# Mutations in an antibody Fv against a lipocalin-like domain-containing protein

The target is a lipocalin-like domain-containing protein from Flavobacteriaceae.

Target sequence (residues cited without a prefix): MKIKKLLPFIFGLIFTTISCSSDDVDLNPNYPSEFINTWLESYEESYGIYRPSDYKIFPESIYRQSYTFMINNECEYLVLSPVDAHYIEKGYWEYIEKDNVINIYNPDKELFKKLKVTSIAAELLQIE

Starting Fv (heavy chain H: and light chain L:, each numbered sequentially): VH: EVQLQQSGTVLARPGASVKMSCEASGYTFAYPFFHWVKQRPGQGLEWIGAILLKNGETSYIQKFKGKAKLTAVTSTTSVYMELSSLTNEDSAVYYCTLDDDDRMLDYWGQGTLVTVSA VL: EIVLTQSPVTLSVTPGDSVSLSCRASRDIVIHLHWFQQTSHESPRLLIKYASVRESGIPSRFSGSGSGTDFTLSINSVETEDFGMYFCQQGFSLPITFGGGTKLEIK

Modelled complex:
């Protein structure tokens, strides 16, 4: 009598969850060209309004957010630190058209900000 | 859901030290900045200082330099505040709060009551 | 240091009344003023951010207005759960500071 213990191989299908925090994040390479700019927070106009850095002479402020979106999913942004001086950091970005969202990642590929885009034009980026 | 769980009530004598904790869960920010806020009974809110969990960098309002010490442990997503040389002026509720890189104190723990009495 | 001055210190009203709470900043902070509610036995809760933007889940009877140095929190038709303390907060410049608070109490 051949008893075939090959059924225990179903037990070997226990998925070894490879708990990867992957260092490689596949970023969406597609985005409207209008996003490629340096955007300064224009909070004097209204909450969530951003304008190109050459749109006007912005009043001096230590609290003015800045986003520079570049080709190849590269970006720069201001970190508004309560423990140190504010500083510019280089990271990565992608646009998720389905959700109208910009994801911004730090140099370690950790999510820094998720920006819900309500409008994009040559001289306007509006965030919710 | 972001949650901040603080350690329990402390009864202390003048001159002692106390260390309280705040454990965070449910956030997805790369740079969560933790803050501590003091509230004496029936009084307003007073900012003590802030700490970045990732690297332990701190800032304090001048009044609390030397009085409060903030530390962080990344493996448990926890921050701590130690108050030294306690007096009855240190009797208060101490809140742990979290901001998402905007200096707006979005999320608050339940508070830790410290009572200093002879 | 930016000083936030709240007035009145106490506001006594009957449920159904509409009220306004004031916060005045010692310097121009543009729109960077946030409002918190603290009811008895609870930690503060964010109501209004950036002077006028209602936080998710906050009832529409709460609204904020102002810019620069003068800010107002309005409660249209106060409900019984609204009684408690209200604080304004700025983080425009360190150190982070709060107003002294306004107590909303039943008349």

All structures and effects on binding are computed estimates, untested by experiment.

## CDR-H2 and the target's P82–D84 loop

The predicted affinity of the H:E57K mutant, set against the starting design, comes out ahead. The original glutamate rests on V83 but lies close to the like-charged D84. Lysine keeps the V83 contact and forms a salt bridge with D84, so the gain probably comes from turning repulsion into attraction. This mutant becomes the running best.

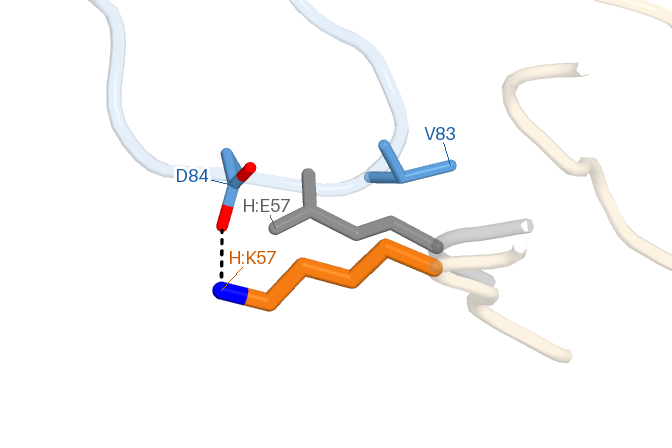
H:E57K beside V83 and D84, with the old side chain gray, the new one orange and target residues blue. Dashes in these pictures mark polar contacts in a single prediction; the discussion ignores those that don't recur across predictions.

Judged against the running best, H:S59F confers greatly diminished predicted binding. The serine touches V83 and hydrogen-bonds to the P82 backbone. Phenylalanine cannot make that bond and may be too bulky, although the mutant cannot be placed reliably on the target.

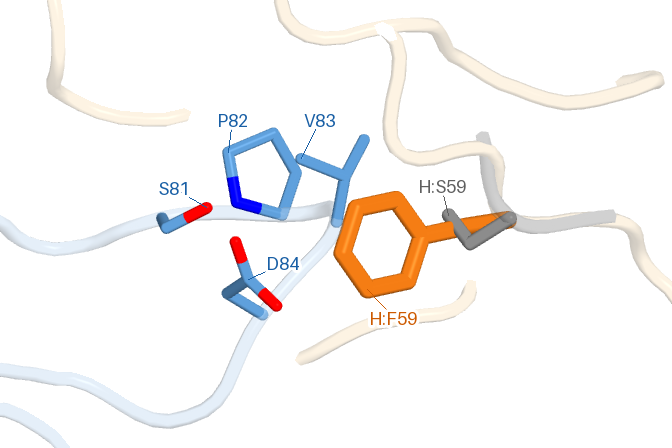
H:S59F laid onto the earlier pose, with S81, P82, V83 and D84.

Following H:A50L, the Fv is expected to bind less tightly. Leucine extends the alanine's contact with P82 to V83, but in CDR-H1, H:A30 loses N106 and F112, and H:Y31 loses a hydrogen bond to Y77. The added bulk may shift the heavy chain on the target.

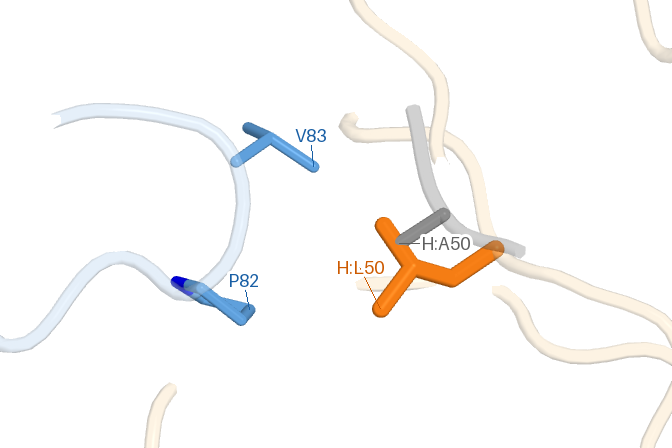
H:A50L beside P82 and V83.

## The Y43/Y47 patch and the heavy-chain loops

The modelled affinity of L:I31T comes out behind that of the running best. In CDR-L1, isoleucine lies against both Y43 and Y47, whereas threonine only grazes Y43. The smaller, more polar side chain probably covers these rings too poorly.

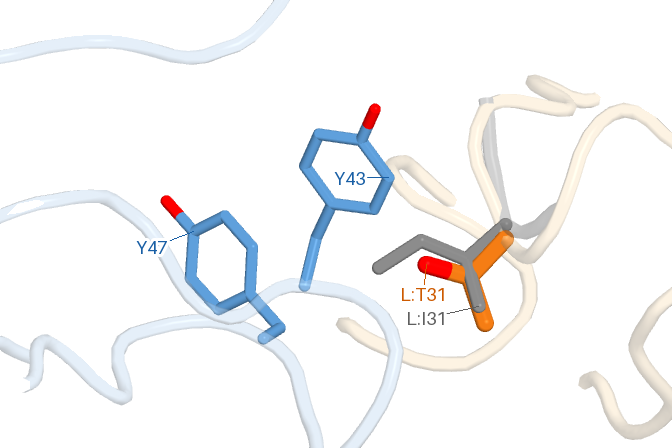
L:I31T beside Y43 and Y47.

Judged against the running best, H:A30N/L:H32M weakens predicted binding. H:A30 contacts N106, E110 and F112 and shares a backbone hydrogen bond with L111, while asparagine merely brushes L111. Methionine at L:32 keeps Y43 but loses Y63. Both sites give up contacts, so neither can be blamed alone.

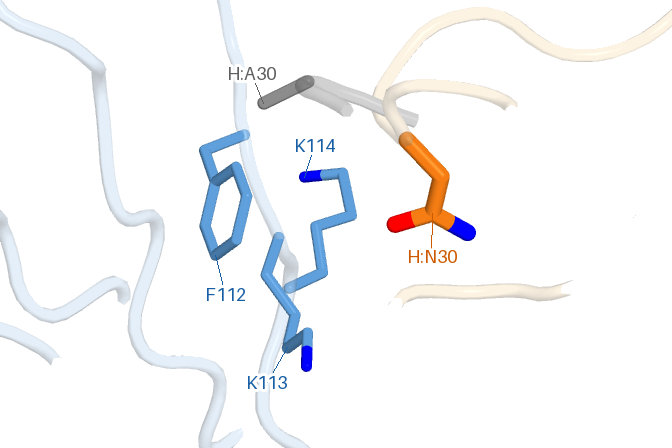
H:A30N with F112, K113 and K114, the old binder laid onto the new pose.

With H:K54F/H:T58I/H:D102N, the Fv is predicted to bind far less tightly. The two original CDR-H2 residues make only marginal contact, and H:D102 in CDR-H3 bonds to Y63 through its backbone. The mutant yields no dependable model of the complex, and these contacts do not explain so large a loss.

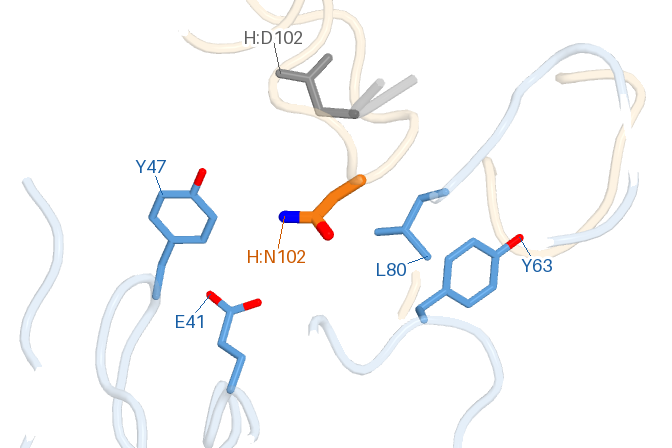
H:D102N with E41, Y47, Y63 and L80.

The computed affinity of H:L52Y/L:Y50I falls behind that of the running best. Either residue at H:52 only skims V83. Isoleucine at L:50, in CDR-L2, still meets Y47, but H:A30 and H:Y31 lose contacts with N106 and Y77, respectively. Removing the aromatic ring beside Y47 may matter, though the pairing leaves the cause open.

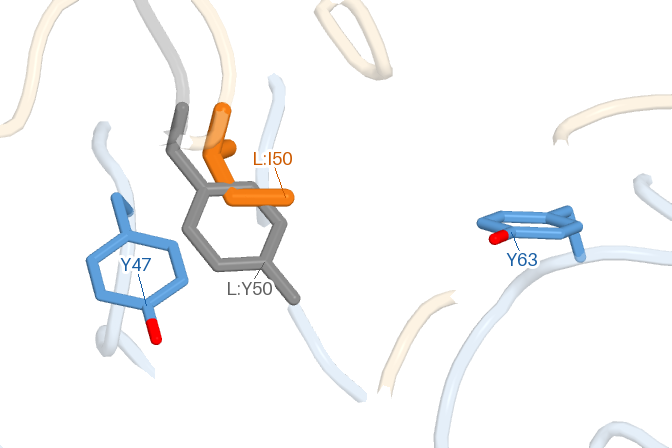
L:Y50I with Y47 and Y63.

## The target's L78–P82 segment and its surroundings

Compared with the running best, H:D101N confers improved predicted binding. This CDR-H3 aspartate sits against V79, L80 and F112 and hydrogen-bonds to the L80 backbone. Asparagine retains all of this and adds a bond to the L78 backbone. A neutral amide, able both to donate and to accept hydrogen bonds, plausibly suits exposed backbone among nonpolar side chains better than a carboxylate does. The mutation is carried forward.

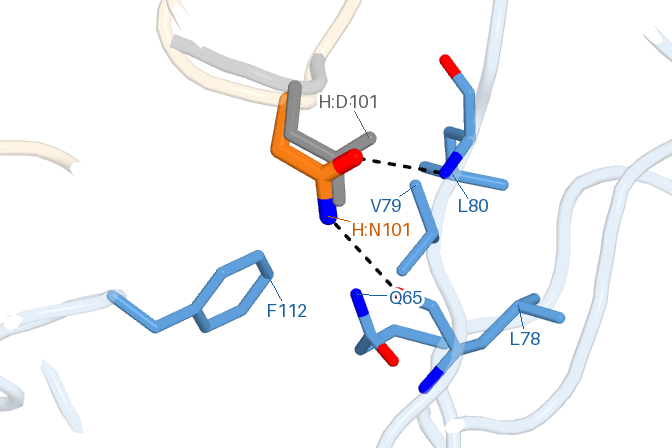
H:D101N with L78, V79, L80 and F112, the old binder laid onto the new pose.

Following H:A50R, the Fv is expected to bind much less tightly. A long, charged side chain replaces the methyl group against P82, and no reliable binding geometry emerges. Together with the leucine result, this suggests that there is room only for a small residue.

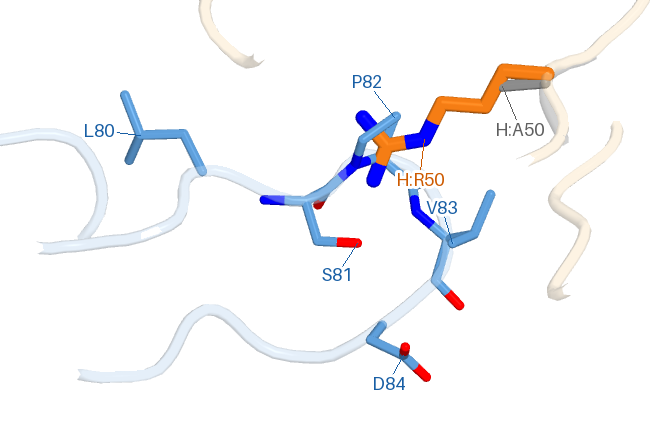
H:A50R laid onto the earlier pose, with target residues L80 to D84.

The predicted affinity of H:L52D/L:L94Y comes out ahead of the running best. H:52 stays at the fringe of V83. In CDR-L3, tyrosine preserves the leucine's P82 contact and backbone hydrogen bond to Y63, and both it and L:S93 now pack against Y63. This packing may outweigh the hydrogen bonds lost by H:S59 and H:R103, although neither mutation is tested alone. Both are kept.

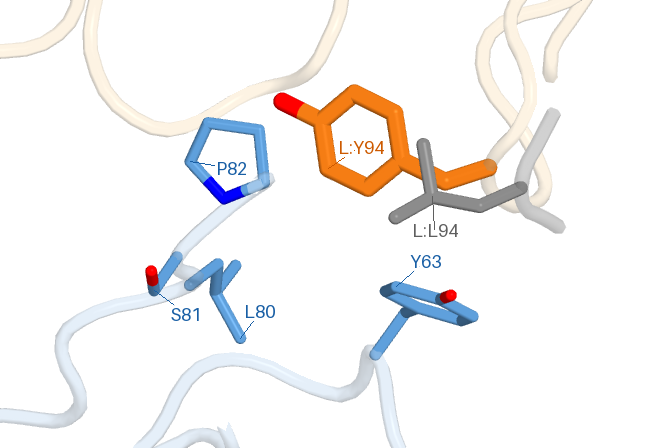
L:L94Y with Y63, L80, S81 and P82.

Judged against this new running best, H:D100G/L:V30A diminishes modelled binding. Glycine gives up the aspartate's salt bridge, packing and backbone hydrogen bond with K113, while alanine keeps Y43 but no longer reaches E44. H:N101 also loses its bond to L78. Either truncation could be responsible.

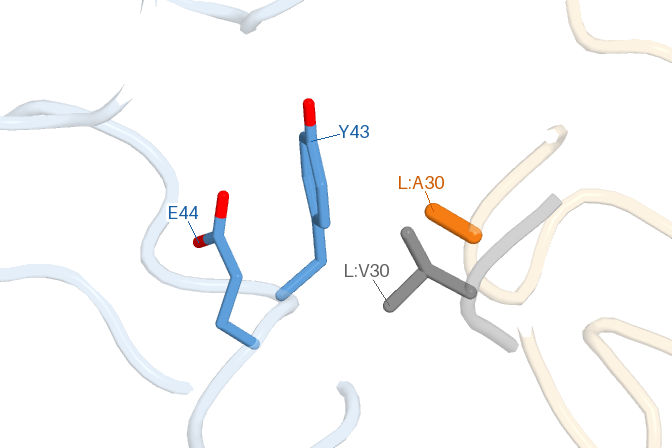
L:V30A beside Y43 and E44.

After the reversion H:N101D, the Fv is predicted to bind less tightly. Aspartate holds on to L80 and F112, but the hydrogen bond to the L78 backbone disappears. The same preference in a second background supports the inference that the amide matters here.

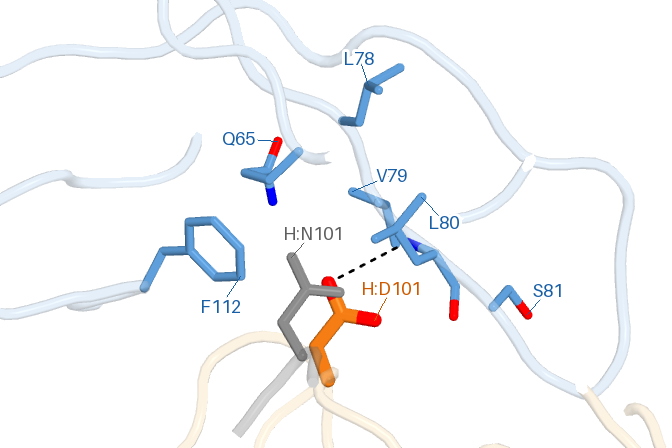
H:N101D with L78, V79, L80 and F112.

## CDR-H1 and the CDR3 loops

The computed affinity of H:T28Y/H:Y31R/H:N101F comes out behind the running best. Tyrosine at H:28 loses the threonine's hydrogen bond to the L111 backbone. Arginine at H:31 finds no stable partner where tyrosine lay on V79 and F112. Phenylalanine at H:101 keeps F112 but forfeits the bonds to L78 and L80. Each loss may contribute.

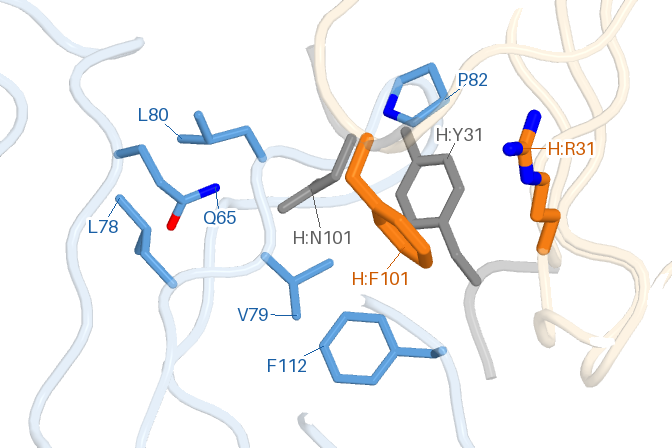
H:N101F and H:Y31R with L78, V79, L80 and F112.

Relative to the running best, H:F29H/H:F33S/L:S93M sharply reduces predicted binding. Beforehand, H:F29 scarcely reaches E110, L:S93 contacts Y63, and H:F33 spans V79, S81, P82 and V83. Losing that broad aromatic contact is a plausible cause, but the mutations are not separated and the mutant's placement is uncertain.

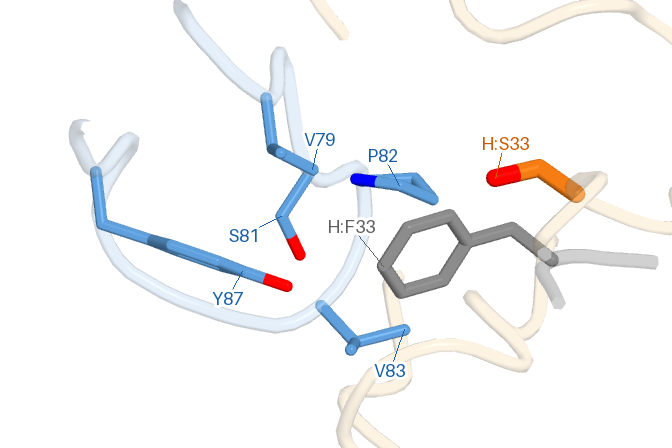
H:F33S laid onto the earlier pose, with V79, S81, P82, V83 and Y87.

Following H:D52S/H:T58A/H:R103M, the Fv is expected to bind more tightly. Both CDR-H2 positions remain peripheral to V83. Methionine at H:103 keeps the arginine's contact with Y63 and adds L80, and L:Y94 gains H86, although H:F33 loses V79 and H:K54 loses a salt bridge to E110. A flexible nonpolar side chain may fit better between Y63 and L80, but the gain belongs to the set, and all three are carried forward.

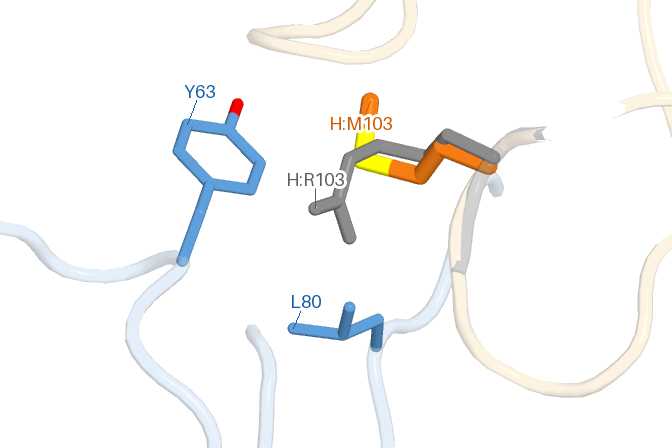
H:R103M beside Y63 and L80.

The modelled affinity of H:F33Y/H:M103D falls far behind that of the running best. Tyrosine keeps S81 and P82 but loses V83. Aspartate abandons L80 and hardly meets Y63 or P82, and H:N101 loses its L78 bond. A charge on this nonpolar patch may be costly, as may an extra hydroxyl at H:33.

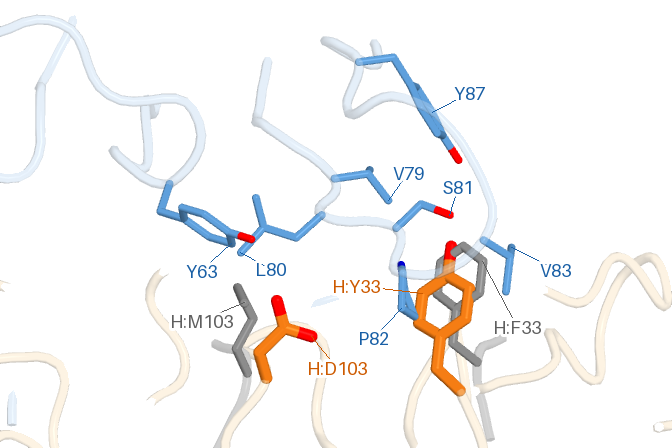
H:F33Y/H:M103D with Y63, L80, S81, P82 and V83.

## CDR-L2 and the target's Y47

Judged against the running best, L:Y50L confers greatly diminished predicted binding. Leucine still touches Y47, and L:V30 loses E44, changes that seem too modest to explain the drop. Since isoleucine here also appears in a poorer mutant, Y47 may prefer an aromatic partner to an aliphatic one.

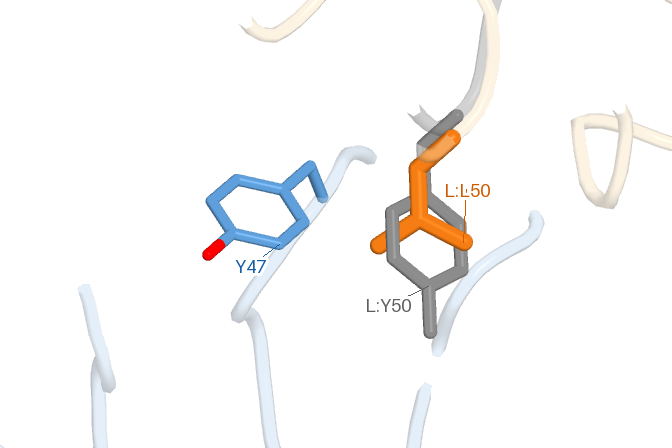
L:Y50L beside Y47.

## The interface as a whole

The best design overall is H:L52S/H:E57K/H:T58A/H:D101N/H:R103M/L:L94Y. It is predicted to bind far better than the starting Fv, and its interface is modelled with confidence.

Final sequence: VH: EVQLQQSGTVLARPGASVKMSCEASGYTFAYPFFHWVKQRPGQGLEWIGAISLKNGKASYIQKFKGKAKLTAVTSTTSVYMELSSLTNEDSAVYYCTLDDNDMMLDYWGQGTLVTVSA VL: EIVLTQSPVTLSVTPGDSVSLSCRASRDIVIHLHWFQQTSHESPRLLIKYASVRESGIPSRFSGSGSGTDFTLSINSVETEDFGMYFCQQGFSYPITFGGGTKLEIK

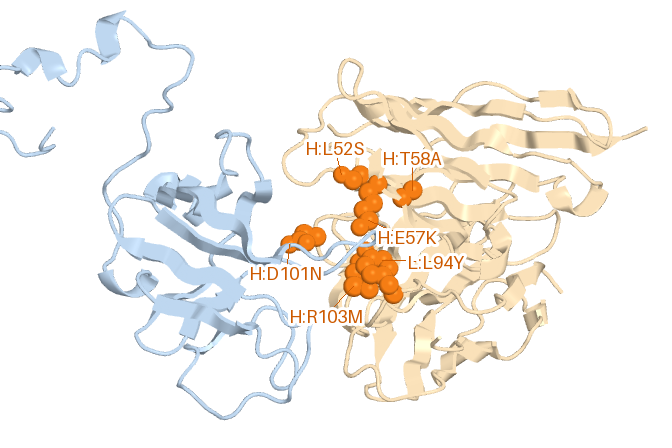
The final complex, with the target pale blue, the binder pale orange and side chains that differ from the start as orange spheres.

The predictions favor a binder that fits closely around the target's L78–D84 segment. The clearest preferences are a positive charge at H:57 opposite D84, a neutral amide at H:101 for the L78 and L80 backbone, and small residues at H:50 and H:59 beside P82 and V83. On the Y43/Y47 patch, they favor a hydrophobic isoleucine at L:31 and an aromatic tyrosine at L:50.

With less certainty, because the evidence comes from combined mutations, they favor phenylalanine at H:33 over the P82 loop, alanine at H:30 and tyrosine at H:31 against F112, and methionine at H:103 with tyrosine at L:94 near Y63. They argue against bulk at H:50 or H:59, acidic residues at H:57, H:101 and possibly H:103, and smaller side chains opposite Y47.